Student: This site on HigA, the antidote protein of a bacterial addiction module, sets greasy side chains among charged ones, on both helices and loops. How can a small helical binder satisfy both?

Our target is: MTIRRQDVDAGRIDFKDMMRGSRKVYLPHPGRILMQEWLEPLDISAYRLAHELAVPLSRISAILNGKRSISADTALRLARFFSTSPNLWLGLQQAYDLDQERRLSGRQIESAVHPLGREAA

The starting binder, of 69 residues, is: SKEDEEELRELEQLFKEYFKQFVEAIKRLASSSSGEERAEAEQEITQNLAILLILMWNIRQIRRKIAKQ

Backbone model:
Amino acid sequence: MTIRRQDVDAGRIDFKDMMRGSRKVYLPHPGRILMQEWLEPLDISAYRLAHELAVPLSRISAILNGKRSISADTALRLARFFSTSPNLWLGLQQAYDLDQERRLSGRQIESAVHPLGREAA
Amino acid sequence: SKEDEEELRELEQLFKEYFKQFVEAIKRLASSSSGEERAEAEQEITQNLAILLILMWNIRQIRRKIAKQ
């Protein structure tokens, strides 16, 4: 399986190869990834994370429960605390948002909006 | 179930393929000589890491499902 270069935009993550050549891959809300891959292994509570990031607990709780998106502000704070790129968090959020919107509205959008292609006015 | 075990194997193979690309991107970062080359390699690392995290989520979910059977 190979990522095609034309499918990669600067700063964006493309999951096209996962959709082409394998079974359906579930795209979880990035808060679930944050919980599973950082908070649980490091034994960091939502309360402590909110304190360390200097944000309200309600923001962290909502993100971890999949109710709130990771904003650019939150991505910068997570990146600093966990020593990641902020684009990791934004990319995970973007992938989730696109997947959700395609499931909700994909056919409607394809019917309503046509590619700019063959005729300029 | 047998379908779940097959799905797990497919996810694990996909993880291995992206892990290889991730390691290759890290090697490109280590050999980069300009800010542009470093930025490109860092984007590749980030992209592959995001994919690996999503695959790991899926792998853990299917492993839990199998353990309940």
């Amino acid at each position: 399986m190979t990522i095609r270069r034309q499918d990669v935009d600067a700063g964006r993550i493309d999951f096209k190869d996962m959709m082409r050549g394998s079974r359906k891959v579930y795209l979880p809300h990035p808060g679930r990834i944050l919980m599973q891959e950082w908070l649980e292994p490091l034994d960091i509570s939502a309360y402590r994370l909110a304190h360390e990031l200097a944000v309200p607990l309600s923001r962290i709780s909502a993100i971890l429960n999949g109710k709130r998106s990771i904003s650019a502000d939150t991505a910068l704070r997570l990146a600093r605390f966990f020593s990641t790129s902020p684009n990791l968090w934004l990319g995970l959020q973007q992938a989730y948002d696109l997947d959700q919107e395609r499931r909700l509205s994909g056919r409607q959008i394809e019917s309503a909006v046509h590619p700019l292609g063959r005729e300029a006015a | 179930s047998k379908e779940d075990e097959e799905e797990l194997r497919e996810l694990e193979q996909l993880f291995k393929e992206y892990f290889k690309q991730f390691v290759e991107a890290i090697k490109r970062l280590a050999s980069s000589s300009s800010g542009e080359e470093r930025a490109e390699a860092e984007q590749e690392i980030t992209q592959n890491l995001a994919i690996l995290l999503i695959l790991m989520w899926n792998i853990r979910q299917i492993r839990r499902k199998i353990a309940k059977q």

Tutor: Take the variants in turn, comparing each with the working design, the best so far. All structures and binding verdicts here come from computation rather than measurement. Replacements are always in the binder, and the residues they touch belong to the target.

Student: The binder's Leu55 rests against Met18 and Val25, while its Arg60 touches Gln36 and forms a salt bridge with Glu37. Are L55I and R60S a help, a hindrance or neither?

Tutor: A hindrance, by prediction. Ile55 only grazes Met18, and Ser60 only grazes Gln36. Lost packing or the lost salt bridge could be responsible.

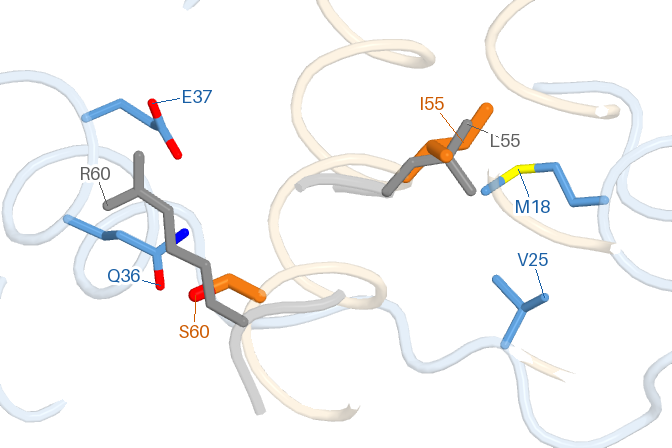
L55I and R60S near target Met18, Val25, Gln36 and Glu37, with old side chains gray, new ones orange and target residues blue. Dashes in these pictures mark polar contacts in a single prediction; only those that persist from model to model count as bonds in the text.

Student: The binder's Asn58 lies against Val25 and Tyr26, hydrogen bonding to the latter's backbone. Would you expect N58V with R60Q to help engagement?

Tutor: No, they should hinder it badly. Neither new residue holds a contact, and the binder shifts. Valine's side chain cannot hydrogen bond and glutamine has no charge, so two polar anchors probably go together.

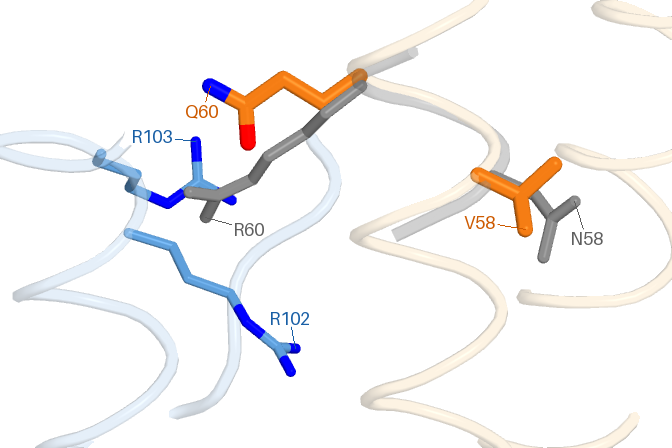
N58V and R60Q, with the old binder laid onto the new pose, near target Arg102 and Arg103.

Student: The binder's Leu49 touches Leu88, Ala50 touches Ile13 and Leu92, and Leu53 meets Ile33, Glu37, Trp38 and Leu88. What is your verdict on L49K, A50V, L53M and L55I?

Tutor: Very unfavourable; predicted binding falls sharply. Val50 adds Leu88 and Gly91, and Met53 trades Leu88 for Leu92, but Lys49 scarcely reaches Leu88 and Ile55 loses contact. Lysine may suit that greasy spot poorly, though no replacement is isolated.

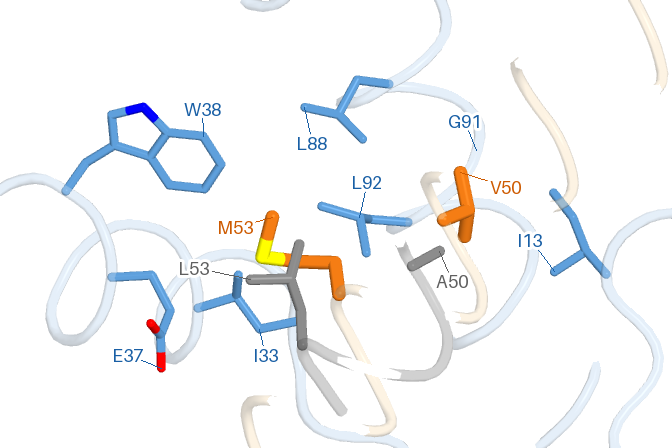
L53M and A50V among target Ile13, Ile33, Glu37, Trp38, Leu88, Gly91 and Leu92.

Student: The binder's Trp57 covers Pro28, Arg32 and Gln36. Is W57V likely to make it stickier?

Tutor: No, likely far less sticky. No reliable bound arrangement emerges, suggesting that this design depends on the broad ring's coverage.

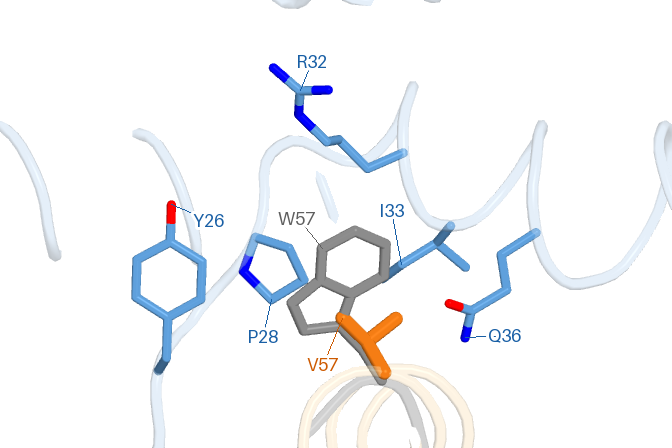
W57V laid onto the earlier pose, beside target Tyr26, Pro28, Arg32, Ile33 and Gln36.

Student: The binder's Gln43 hydrogen bonds to the Gly11 backbone, and Met56 brushes Gln36 and Glu37. How do Q43K and M56Y affect binding strength?

Tutor: Predicted strength drops steeply. Lys43 loses the bond. Tyr56 leans on Glu37, while the binder's Leu53 loses Ile33 and Glu37, and its Ile54 loses Phe15. The ring may disturb neighbouring packing.

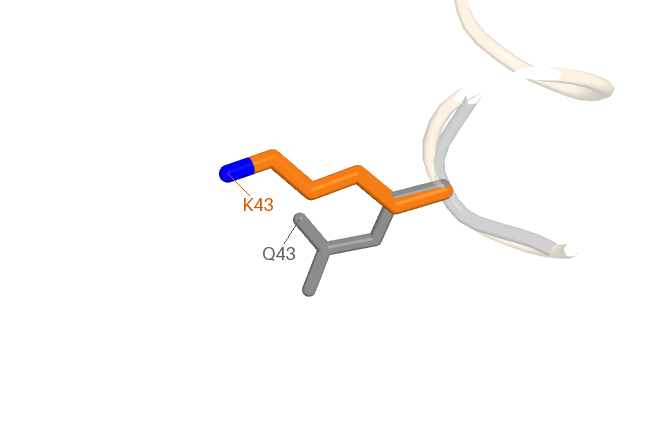
Q43K, with the old binder laid onto the new pose and no target residue close enough to draw.

Student: The binder's Thr46 touches Asn87 and Leu88, and Ile54 nestles against Phe15, Leu27 and Leu92. Do T46H and I54V help or hinder?

Tutor: They hinder greatly in the prediction. His46 gains a hydrogen bond to Ser85 but leaves Leu88, and Val54 exchanges Leu92 for Pro28. The new bond perhaps cannot repay losing those leucines.

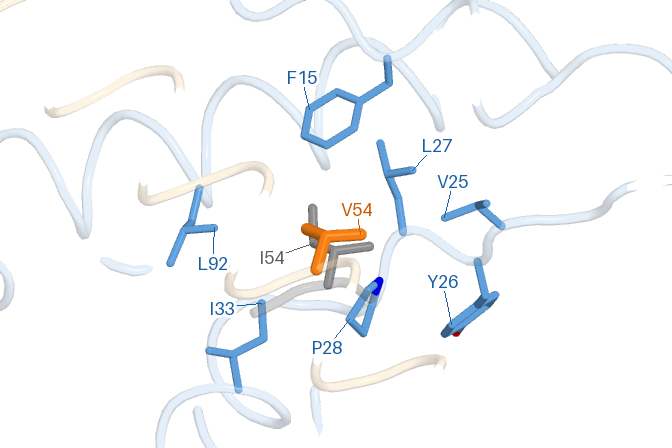
I54V among target Phe15, Leu27, Pro28 and Leu92.

Student: Back to the binder's Arg60, beside Gln36 and Glu37. Should R60M alone help engagement?

Tutor: No, it should hinder it severely, with no dependable placement of the binder. Methionine is long but uncharged, so this design apparently needs a positive partner for Glu37.

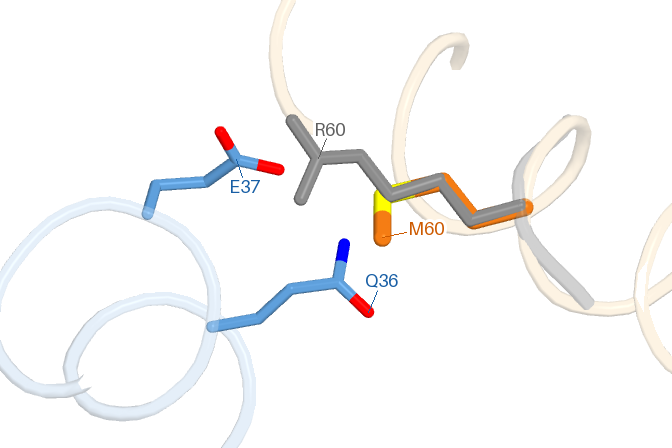
R60M laid onto the earlier pose, beside target Gln36 and Glu37.

Student: The binder's Tyr18 touches the target's Met18, and Gln47 touches Ile13. Your verdict on Y18H with Q47S?

Tutor: Neutral; predicted binding is about flat. His18 hydrogen bonds to Asp17 instead, and Ser47 still reaches Ile13. The new bond may offset some packing lost elsewhere.

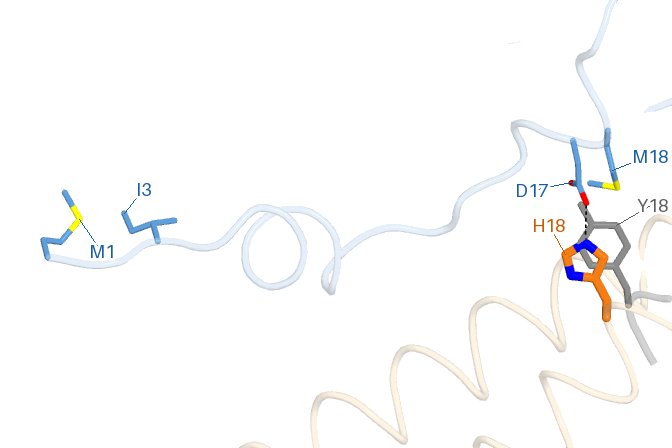
Y18H near target Met1, Ile3, Asp17 and Met18.

Student: Is Q47D, at that same Ile13 contact, likely to make the binder stickier?

Tutor: No, likely unchanged. Asp47 lies against Arg12, while the binder's Ile51 picks up Ile13. Position 47 seems tolerant.

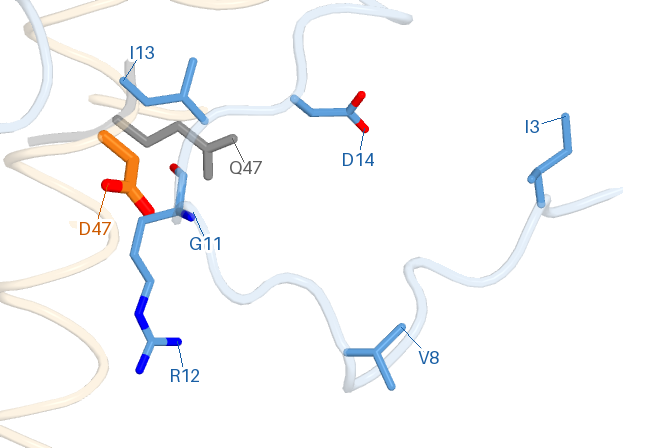
Q47D near target Gly11, Arg12, Ile13 and Asp14.

Student: The binder's Glu17 has no lasting contact. What is the impact of E17F?

Tutor: Predicted strength is essentially unaffected. Phe17 finds no partner either, so presumably the ring has nothing to bury against.

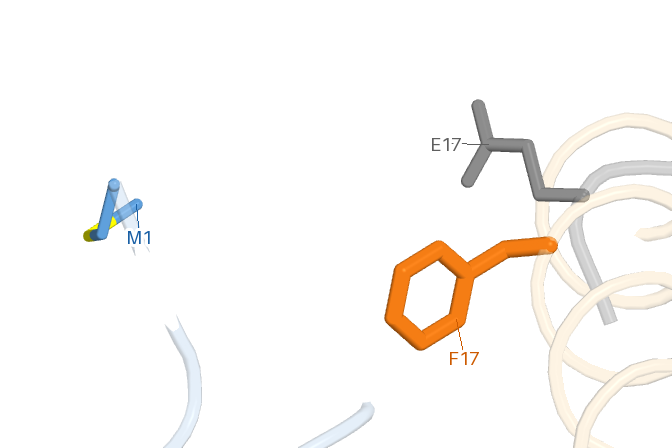
E17F near target Met1.

Student: The binder's Glu6 has no steady partner, Glu7 brushes Lys24, and Leu53 and Arg60 both meet Glu37. Are E6D, E7V, L53M and R60V a help or a hindrance?

Tutor: A large predicted hindrance. The binder sits differently, with Met53 against Ala95 and the other three out of contact. Leaving Glu37 unpaired plausibly contributes again.

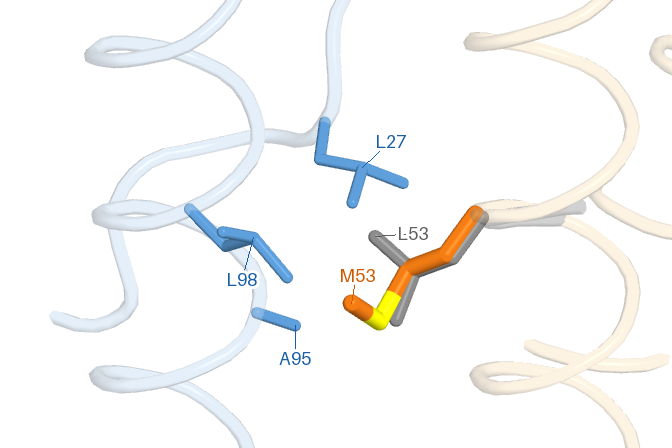
L53M, with the old binder laid onto the new pose, near target Leu27, Ala95 and Leu98.

Student: The binder's Leu49 rests on Leu88, and Met56 skims Gln36 and Glu37. Would L49Y with M56F help engagement?

Tutor: No, they should hinder it greatly. No trustworthy complex appears. The rings may be too bulky, but either could be at fault.

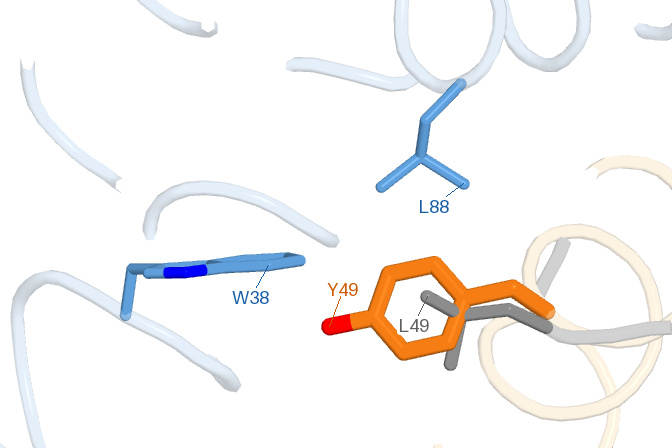
L49Y laid onto the earlier pose, beside target Trp38 and Leu88.

Student: The binder's Ala50 faces Ile13 and Leu92. What verdict would you give A50P?

Tutor: Strongly unfavourable in the model. Pro50 meets Leu88, Gly91 and Leu92, but the binder shifts and its Leu53 loses Ile33 and Glu37. Proline lacks the backbone hydrogen a helix needs, so it probably distorts this one.

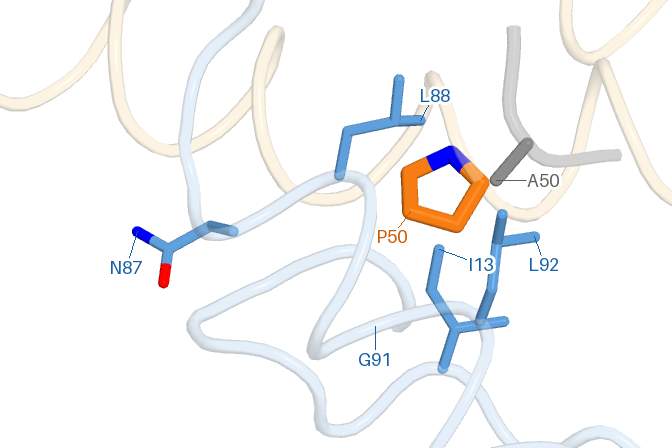
A50P near target Ile13, Leu88, Gly91 and Leu92.

Student: The binder's Glu7 brushes Lys24, and its Tyr18 touches Met18. Are E7F and Y18H likely to make it stickier?

Tutor: Yes, likely stickier, and this becomes the working design. Phe7 lies against Met19 and Arg23, while His18 keeps Met18. The binder's Asp4 gains a salt bridge with Arg23, and its Glu10 bonds to the Arg20 backbone. A ring suits methionine and arginine's greasy stem, so Phe7 may be helping the first helix grip this loop, although it is not tested alone.

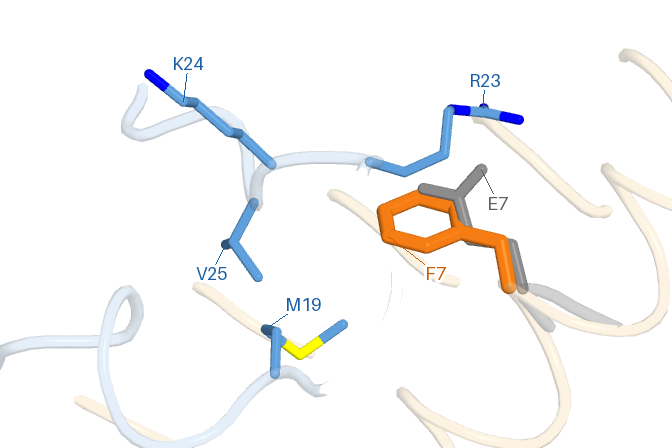
E7F, with the old binder laid onto the new pose, near target Met19, Arg23, Lys24 and Val25.

Student: The binder's Leu14 now touches Met18 and Met19. What does L14K do to binding strength?

Tutor: Very little, by prediction. Lys14 hydrogen bonds to the backbones of Asp17 and Arg20, while the binder's Phe7 and Glu10 lose Met19. Polar bonds seem to substitute for packing. Leu14 stays.

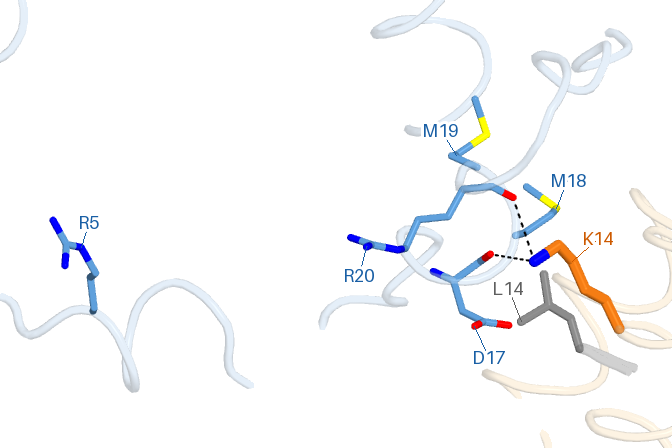
L14K near target Asp17, Met18, Met19 and Arg20.

Student: In the working design, Ala50 touches just Leu92. Is A50I a help, a hindrance or neither?

Tutor: A predicted help, and it is carried forward. Ile50 reaches Ile13, Gly91 and Leu92, and the binder's Leu53 gains Leu92. Isoleucine probably fills the room beside glycine without proline's strain. Valine's poor showing came with other replacements, so it need not contradict this.

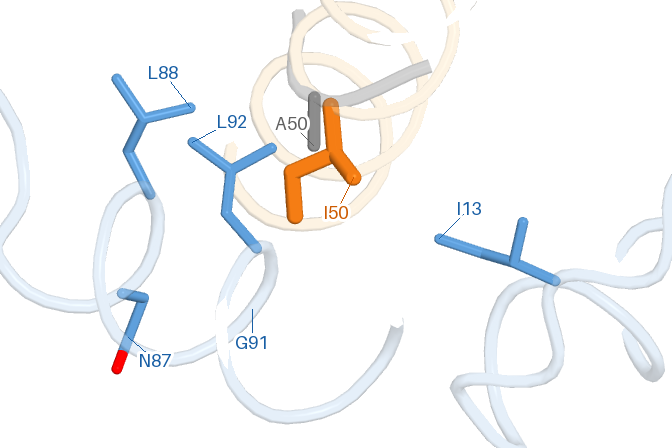
A50I near target Ile13, Leu88, Gly91 and Leu92.

Student: The binder's Glu40 is unpartnered, and Glu44 forms a salt bridge with Arg5. Gln47 skims Val8, Gly11 and Ile13, and Arg64 skims Gln36. Should E40R, E44A, Q47S and R64K help engagement?

Tutor: No, modelled engagement seems unaffected, so none is kept. None holds a contact, suggesting that these edge interactions, even the salt bridge, contribute little.

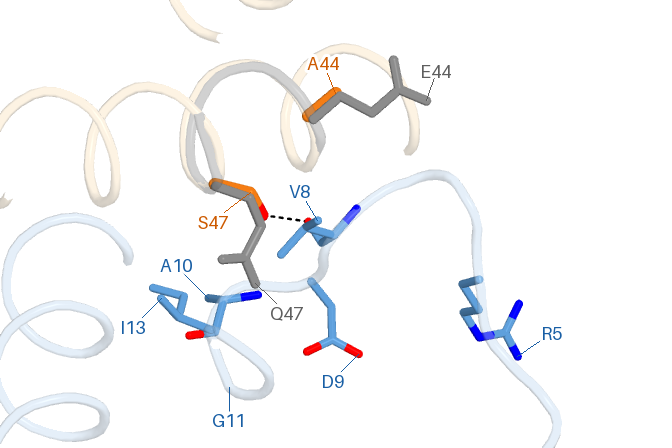
Q47S and E44A near target Arg5, Val8, Gly11 and Ile13.

Student: The binder's Glu44 still pairs with Arg5, Leu52 has no steady contact, Met56 grazes Gln36 and Glu37, and Trp57 covers Tyr26, Pro28, Arg32 and Gln36. Your verdict on E44A, L52V, M56R and W57V?

Tutor: Favourable; predicted binding goes up, and all four enter the working design. Arg56 forms a salt bridge with Glu37, Val57 keeps Tyr26, Pro28 and Arg32, and Ala44 and Val52 make no lasting contact. W57V alone was very costly in the starting design, so the new salt bridge or the anchors gained since may make the ring dispensable. No single replacement can take the credit.

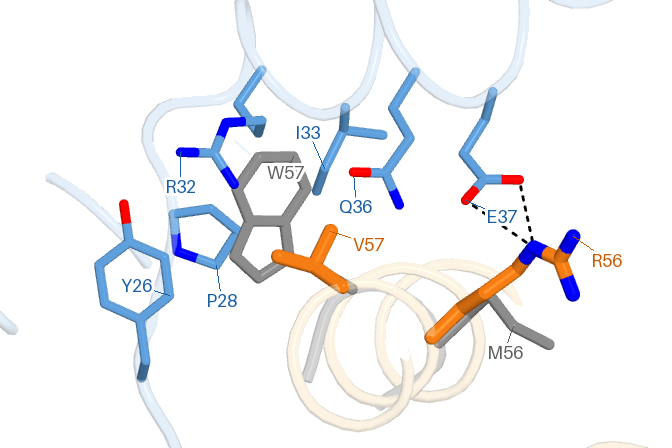
W57V and M56R near target Tyr26, Pro28, Arg32, Gln36 and Glu37.

Student: The binder's Arg60 now touches only Gln36. Is R60H likely to make it stickier?

Tutor: No, likely unchanged, and Arg60 stays. His60 holds no contact. Losing this arginine is probably tolerable now because Arg56 partners Glu37.

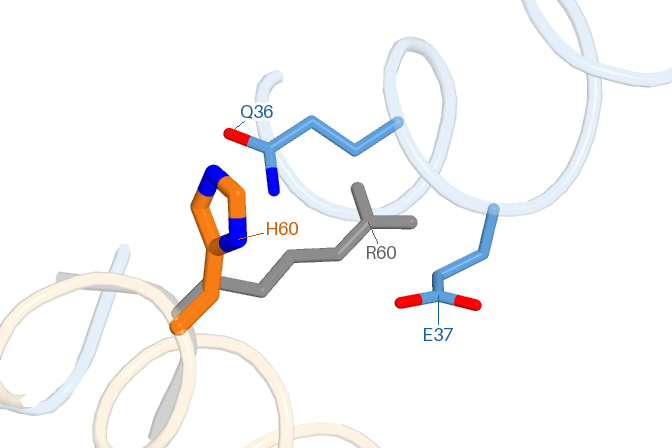
R60H near target Gln36 and Glu37.

Student: Which design comes out best?

Tutor: The one carrying E7F, Y18H, E44A, A50I, L52V, M56R and W57V. It is predicted to bind far better than the start, with a confidently modelled interface.

Its sequence is: SKEDEEFLRELEQLFKEHFKQFVEAIKRLASSSSGEERAEAEQAITQNLIIVLILRVNIRQIRRKIAKQ

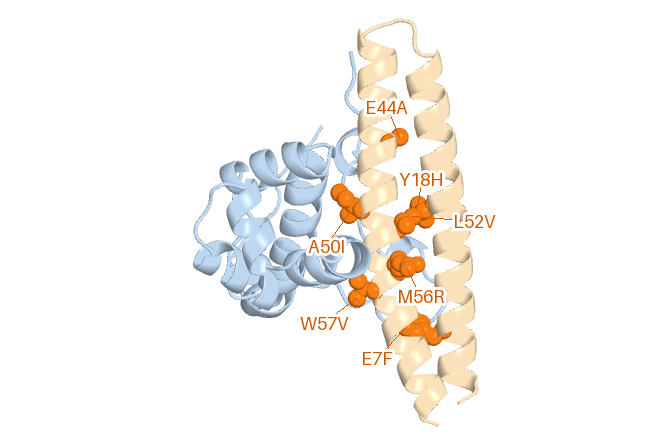
The whole final complex, with the target pale blue, the binder pale orange and side chains that differ from the start as orange spheres.

Student: So what does this target want from a binder?

Tutor: The predictions favor an aliphatic face on the binder's second helix. Leu49, Ile50, Ile51, Leu53, Ile54 and Leu55 together cover the target's Ile13, Phe15, Met18, Ile33, Trp38, Leu88 and Leu92, with isoleucine preferred to alanine at 50. Beside that face, they favor an arginine at 56 or 60 paired with Glu37, and Asn58 bonded to the Tyr26 backbone. Position 57 needs a nonpolar cover for Pro28, with valine sufficing only in the later setting.

On the binder's first helix, the favored arrangement sets Phe7 against Met19 and Arg23, Asp4 by Arg23, and Glu10 along the loop backbone. Positions 17 and 47 look forgiving. Avoid proline at 50 and leaving Glu37 without a positive partner. Be wary, too, of rings at 49 or 56, lysine at 49, methionine at 53, valine at 54 and isoleucine at 55, though these fare poorly only alongside other replacements.